Student: The site on GLRX1 from Hepatospora eriocheir mixes greasy helix side chains with polar loops and exposed backbone. How does an antibody Fv cover the former while giving the latter hydrogen-bond partners?

The target is: MTDNKEKLEINNESIKDTLVYYKEKLFTKSNKCNTEYYDMIKLKYKDIPTTFIVSKEGCPYCTKTFIIMNSNGIKYKIYDKIKDKEFSDYVKNVTSHHTFPKIFLNKTFIGGHSELTNININDFIK

The starting design is: VH: EVKLQESGPSLVKPSQTLSLTCSVTGDPETVYFWSWIRQFPGNRLEYMGFVVYNGNTLYNPSLKSRISITRDTSKNQYYLDLNSVTTEDTAVYYCANFNFDYWGQGTTVTVSS VL: DIELTQSPATLSVTPGNSVSISCRASQSLNSNNLRLQLFWYQQKSHESPRLLIKYGSTLESGIPSRFSGSGSGTDFTLSINSVETEDLAVYFCQQGRSLPWTFGGGTKLEIK

Tutor: We can follow that change by change, with all structures and binding effects computed rather than measured. Numbering is sequential along each chain. Residues labelled heavy or light are the binder's; the rest are the target's.

Student: What does the first round do, with heavy asparagine 54 to lysine and light arginine 35 to tyrosine?

Tutor: The asparagine hydrogen-bonds to Gly58 and Thr63, and the arginine holds Asn72. The pair is predicted to be strongly deleterious. No reliable pose emerges, so neither change can be singled out.

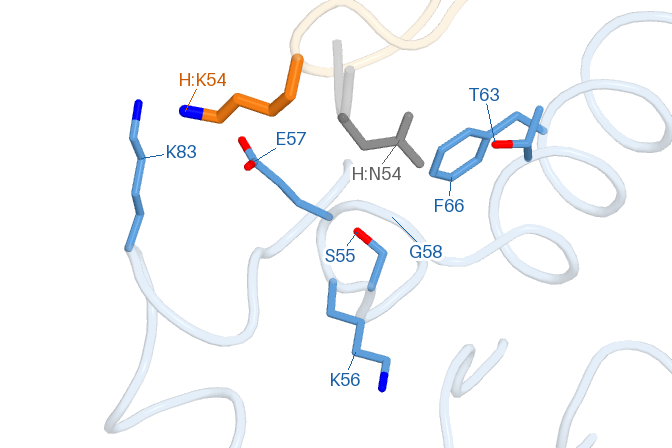
Heavy asparagine 54 to lysine near Gly58 and Thr63, with the old side chain gray, the new orange and target residues blue. Throughout, dashed lines are the polar contacts of just the one model drawn; only those that persist from model to model count as bonds in the text.

Student: And heavy phenylalanine 33 to serine, with light tyrosine 55 to leucine?

Tutor: The phenylalanine rests on Phe66 and Ile67; the tyrosine bonds to Gly73's backbone. Predicted binding is greatly reduced, and the pose is uncertain. Losing both nonpolar cover and a hydroxyl may be responsible.

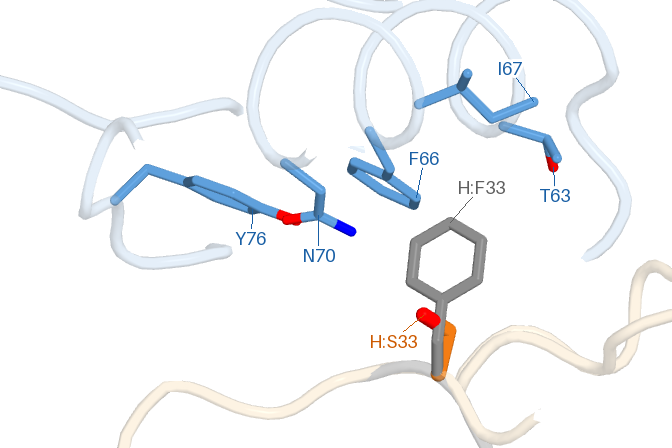
Heavy phenylalanine 33 to serine, near Phe66 and Ile67.

Student: What about heavy asparagine 56 to methionine and light tyrosine 55 to isoleucine?

Tutor: This asparagine bonds to Thr63 and Cys59's backbone, the tyrosine to Gly73. Together the changes are predicted to be highly deleterious. Methionine lies against Gly58, Pro60 and Thr63, while isoleucine only grazes Ser71. Packing apparently cannot replace those hydrogen bonds.

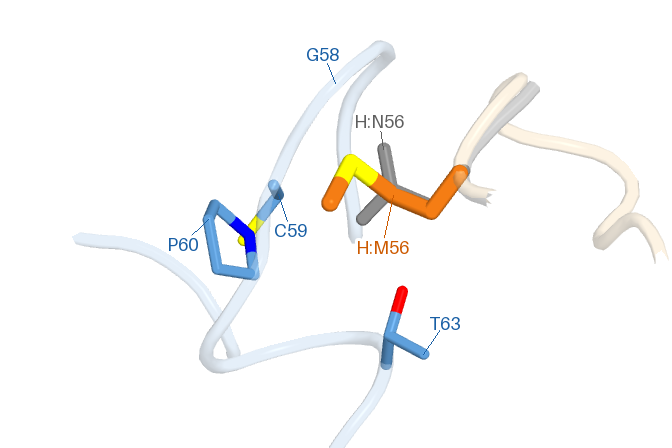
Heavy asparagine 56 to methionine, beside Gly58, Pro60 and Thr63.

Student: Heavy tyrosine 32 to arginine, with light tyrosine 55 to asparagine?

Tutor: Heavy Tyr32 covers Tyr76 and Ile78 and bonds to Ile78's backbone; light Tyr55 reaches Gly73. Predicted binding is sharply reduced. Arginine bonds to Tyr76's backbone instead, and asparagine, probably too short, makes no lasting contact. Heavy Tyr53 and heavy Asn54 also lose hydrogen bonds.

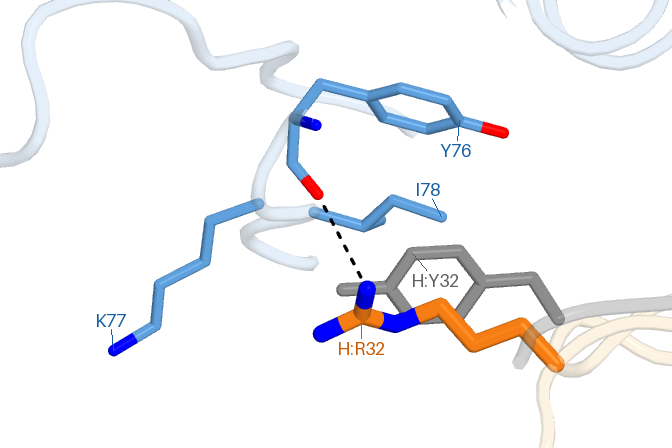
Heavy tyrosine 32 to arginine, beside Tyr76, Lys77 and Ile78.

Student: How does heavy asparagine 99 to serine fare alone?

Tutor: The asparagine just brushes Asn70. The change is predicted to be deleterious. Serine keeps no steady contact, and heavy Asn54 loses its bonds to Gly58 and Thr63, suggesting an indirect effect on how the binder sits.

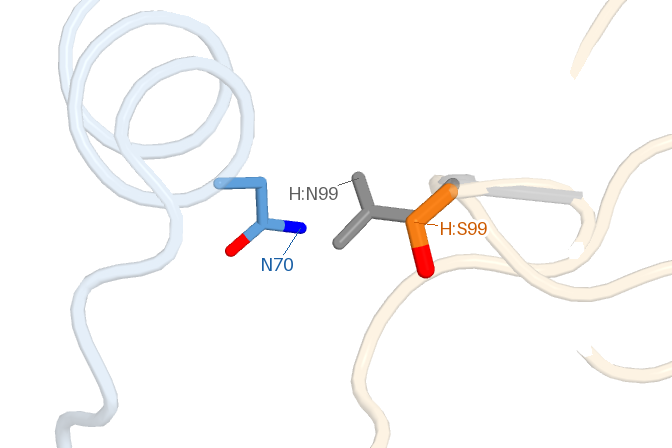
Heavy asparagine 99 to serine, near Asn70.

Student: Suppose we take heavy phenylalanine 33 to tyrosine and heavy phenylalanine 98 to tyrosine?

Tutor: Both rings touch Ile67, the first also Phe66 and the second Asn70. Predicted binding is severely reduced, with no dependable pose. The added hydroxyls may be costly to bury.

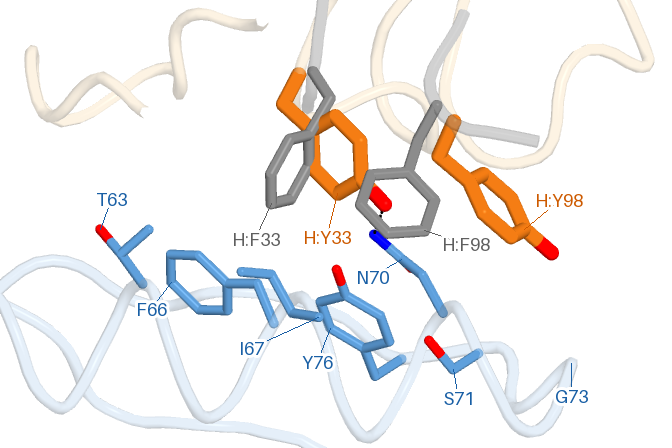
Heavy phenylalanine 33 to tyrosine and heavy phenylalanine 98 to tyrosine, near Phe66, Ile67 and Asn70.

Student: And heavy glycine 55 to valine, with light arginine 35 to tyrosine?

Tutor: The glycine skims Glu57; the arginine lies against Asn72. This is predicted to be strongly deleterious, and the pose is unresolved. Valine might strain a turn in CDR-H2, but its effect isn't isolated.

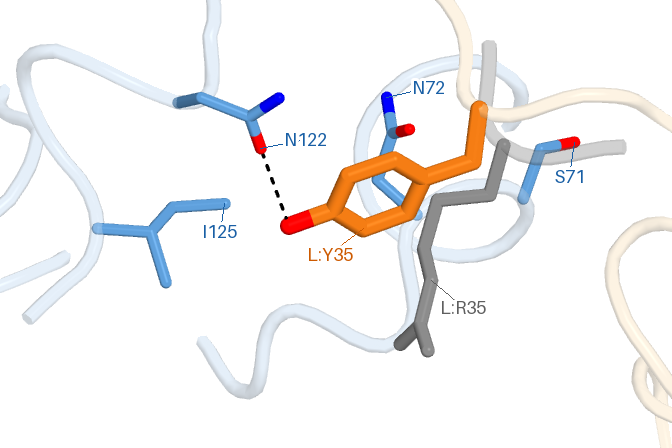
Light arginine 35 to tyrosine, near Ser71, Asn72 and Asn122.

Student: What about heavy phenylalanine 33 to tyrosine by itself?

Tutor: Again the old ring covers Phe66 and Ile67. Predicted binding is greatly reduced. Tyrosine touches Asn70 instead, and hydrogen bonds to Ile78, Asp80 and Thr63 vanish elsewhere. One hydroxyl seems enough to unsettle this nonpolar patch.

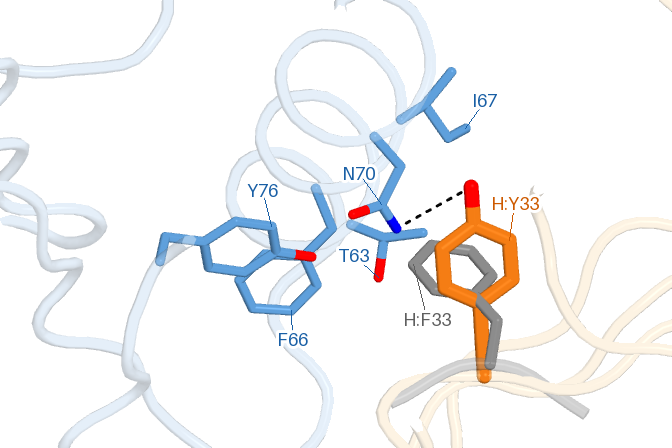
Heavy phenylalanine 33 to tyrosine, among Phe66, Ile67 and Asn70.

Student: Light serine 98 to aspartate?

Tutor: This CDR-L3 serine has no regular contact with the target. The change is predicted to be beneficial and joins the running best, until now the starting design. Aspartate makes no steady contact either, so contacts don't explain the gain.

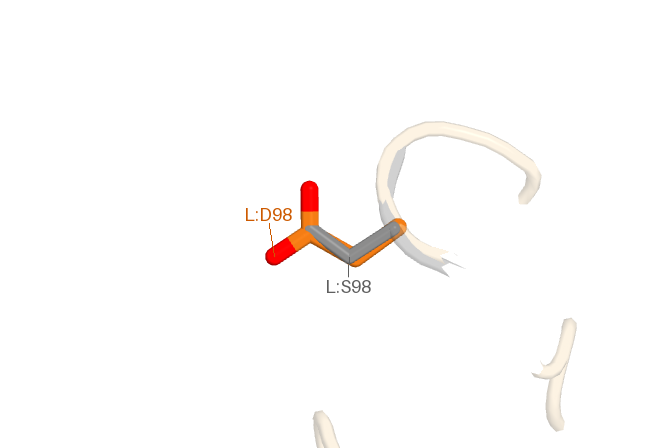
Light serine 98 to aspartate, with no target residue close enough to draw.

Student: Next, heavy phenylalanine 33 to leucine and light leucine 34 to phenylalanine?

Tutor: The phenylalanine covers Phe66 and Ile67; the leucine now only grazes Ile68, Ser71 and Asn72. Predicted binding is improved, and both changes are kept. Heavy Leu33 retains Phe66, light Phe34 settles against Ile68 and Asn72, and heavy Asn99 gains a bond to Asn70's backbone. Redistributing nonpolar bulk may fit the helix better, though the credit can't be divided.

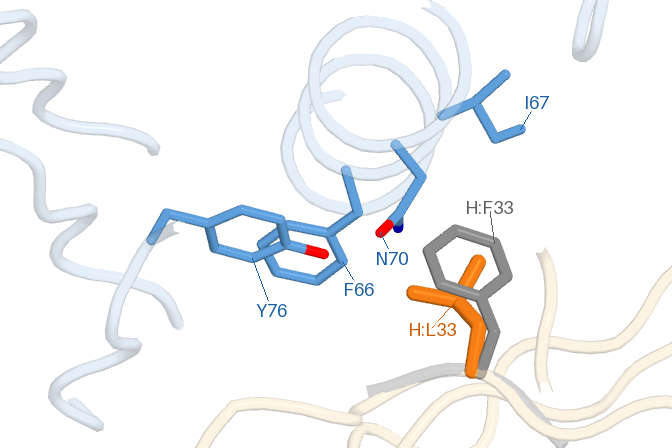
Heavy phenylalanine 33 to leucine near Phe66 and Ile67, with the old binder overlaid on the new pose.

Student: What of heavy tyrosine 32 to histidine, with light phenylalanine 34 to leucine?

Tutor: The tyrosine spans Tyr76 to Ile78, bonding to Ile78's backbone; the phenylalanine meets Ile68 and Asn72. Against the running best, predicted binding is much reduced. Histidine bonds to Tyr76's backbone, as arginine does, and leucine barely reaches the target. Both may be too small.

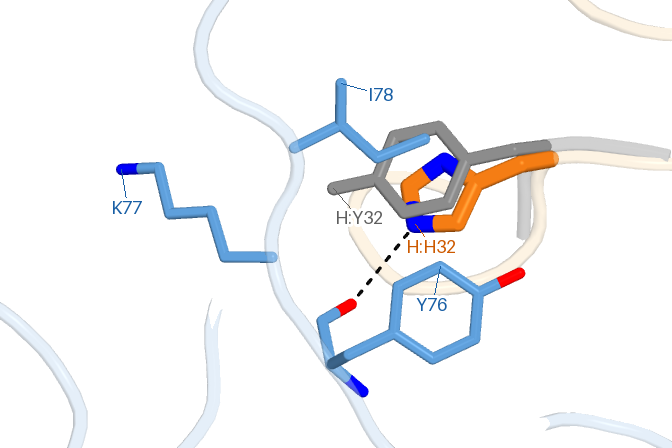
Heavy tyrosine 32 to histidine, beside Tyr76, Lys77 and Ile78.

Student: And heavy threonine 30 to tyrosine, with light leucine 99 to phenylalanine?

Tutor: The threonine brushes Tyr76, and the leucine has no steady partner. The pair is predicted to be beneficial and enters the running best. The pose shifts, heavy Tyr30 lies along Lys75, Tyr76 and Lys77, and heavy Asn99 adds a bond to Asn70. Light Phe99 makes no lasting contact. The tyrosine's broad face plausibly helps, but neither change is isolated.

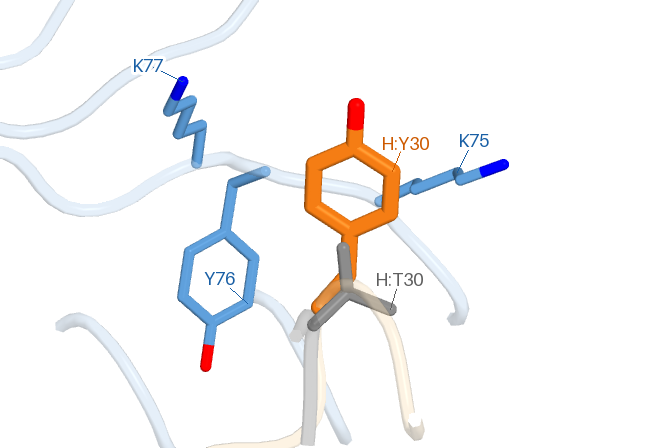
Heavy threonine 30 to tyrosine beside Lys75, Tyr76 and Lys77, with the old binder overlaid on the new pose.

Student: Heavy tyrosine 53 to phenylalanine, plus heavy phenylalanine 98 to leucine?

Tutor: The tyrosine bonds to Ser55 and Asp80 while touching Phe66 and Ile78; the phenylalanine meets Ile67 and Asn70. Predicted binding is sharply reduced. In a shifted pose, heavy Phe53 keeps only Ile78 and heavy Leu98 only Asn70. This hydroxyl has polar partners, so removing it probably contributes.

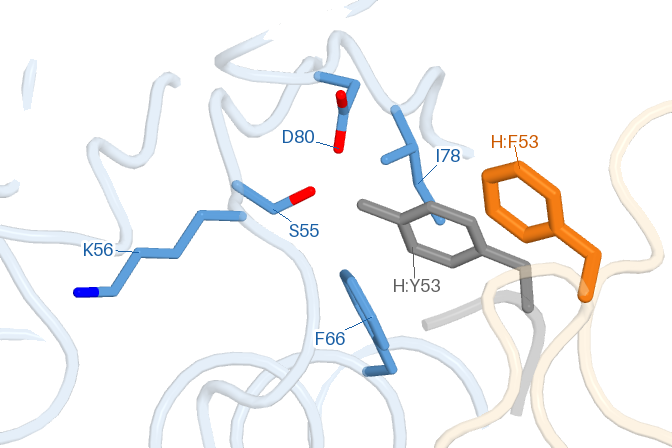
Heavy tyrosine 53 to phenylalanine, near Ser55, Phe66, Ile78 and Asp80.

Student: How about heavy tyrosine 59 to tryptophan and light arginine 35 to tyrosine?

Tutor: The tyrosine has no steady contact; the arginine bonds to Asn72 both through its own backbone and to that residue's backbone. The round is predicted to be highly deleterious. Tryptophan gains nothing, and light Tyr35 loses the second bond, which may explain part of the drop.

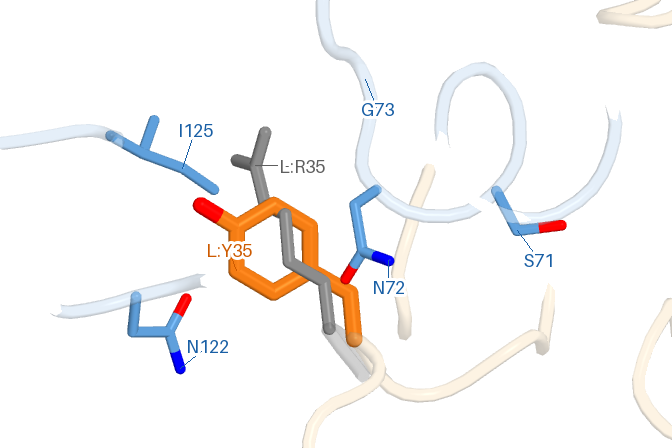
Light arginine 35 to tyrosine, near Ser71, Asn72 and Gly73.

Student: And heavy asparagine 54 to phenylalanine, with light arginine 35 to histidine?

Tutor: The asparagine now bonds to Gly58, Cys59 and Thr63, and the arginine holds Asn72. Predicted binding is greatly reduced. The pose moves, phenylalanine touches only Glu57, and heavy Arg71 loses its salt bridge to that glutamate. Histidine trades one Asn72 bond for one to Asn122. The dismantled polar network is a likely cause.

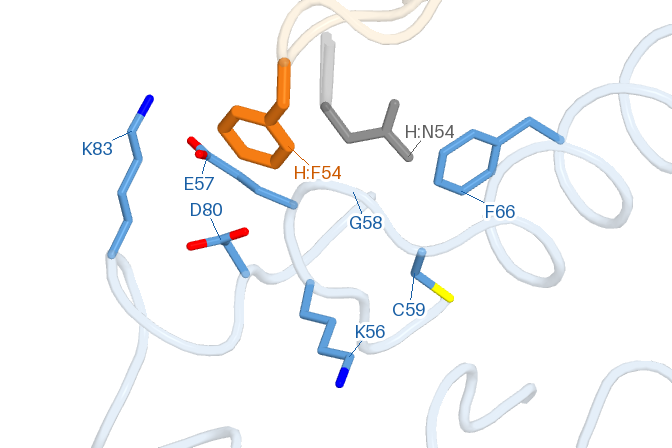
Heavy asparagine 54 to phenylalanine, near Glu57, Gly58 and Cys59.

Student: What about heavy tyrosine 30 to alanine and light phenylalanine 34 to valine?

Tutor: The tyrosine covers Lys75 to Lys77; the phenylalanine covers Ile68, Ser71 and Asn72. Shrinking both is predicted to be strongly deleterious. Alanine makes no steady contact and valine merely grazes Asn72, suggesting that bulk matters at one or both positions.

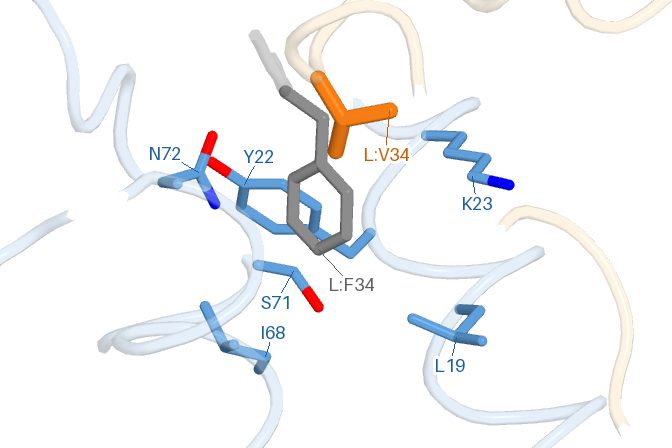
Light phenylalanine 34 to valine, near Ile68, Ser71 and Asn72.

Student: Heavy asparagine 56 to leucine, with light asparagine 33 to valine?

Tutor: The heavy asparagine bonds to Thr63; the light one skims Asn72, Ile119, Asn120 and Asn122. Predicted binding is much reduced. The pose shifts, leucine lies against Gly58, Cys59 and Pro60, and valine's backbone bonds to Asn72. As with methionine, losing the Thr63 bond may matter.

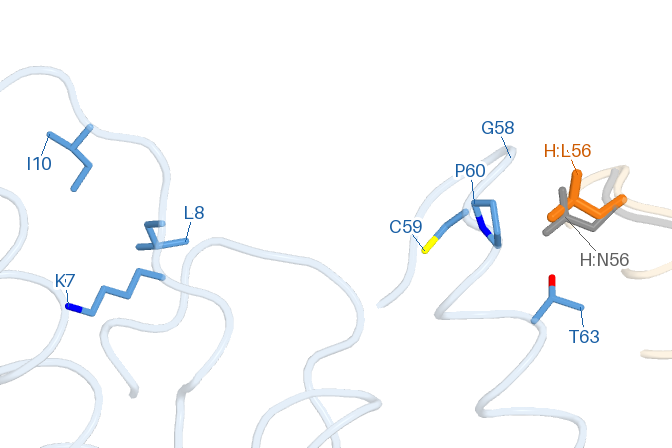
Heavy asparagine 56 to leucine, near Gly58, Cys59, Pro60 and Thr63.

Student: Which design is best overall?

Tutor: The one from round twelve, carrying heavy Tyr30 and Leu33 with light Phe34, Asp98 and Phe99. Its predicted binding is greatly improved over the start, and its modelled interface is confident.

Its sequence is: VH: EVKLQESGPSLVKPSQTLSLTCSVTGDPEYVYLWSWIRQFPGNRLEYMGFVVYNGNTLYNPSLKSRISITRDTSKNQYYLDLNSVTTEDTAVYYCANFNFDYWGQGTTVTVSS VL: DIELTQSPATLSVTPGNSVSISCRASQSLNSNNFRLQLFWYQQKSHESPRLLIKYGSTLESGIPSRFSGSGSGTDFTLSINSVETEDLAVYFCQQGRDFPWTFGGGTKLEIK

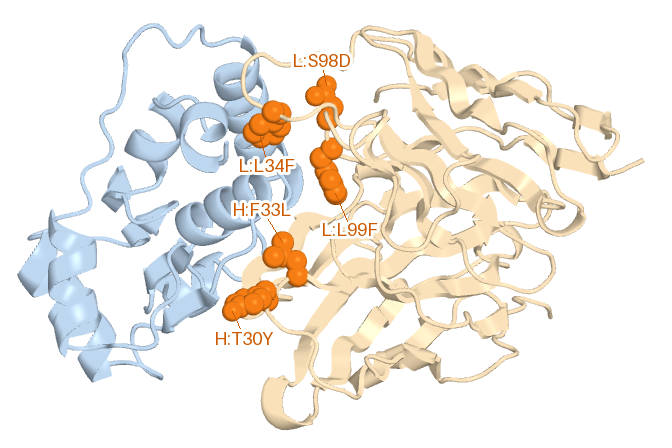
The final complex, target pale blue and binder pale orange, with side chains that differ from the start as orange spheres.

Student: So what does this target want?

Tutor: The predictions favor nonpolar cover on the helix: heavy Leu33, Phe50, Val52 and Phe98 over Phe66 and Ile67, and light Phe34 against Ile68. They favor broad aromatics, heavy Tyr30 and Tyr32, along Lys75 to Ile78.

Around that, they favor matched polar partners: heavy Tyr53 for Ser55 and Asp80, heavy Asn54 and Asn56 for the Gly58 loop and Thr63, heavy Arg71 for Glu57, and heavy Asn99 for Asn70. Light Gln37, Arg35 and Tyr55 bond to Ser71, Asn72 and Gly73, respectively.

They disfavor a hydroxyl at heavy 33 and serine at heavy 99. Shrinking the outer aromatics or replacing hydrogen-bonding side chains with greasy ones also looks costly, though that evidence comes from paired changes.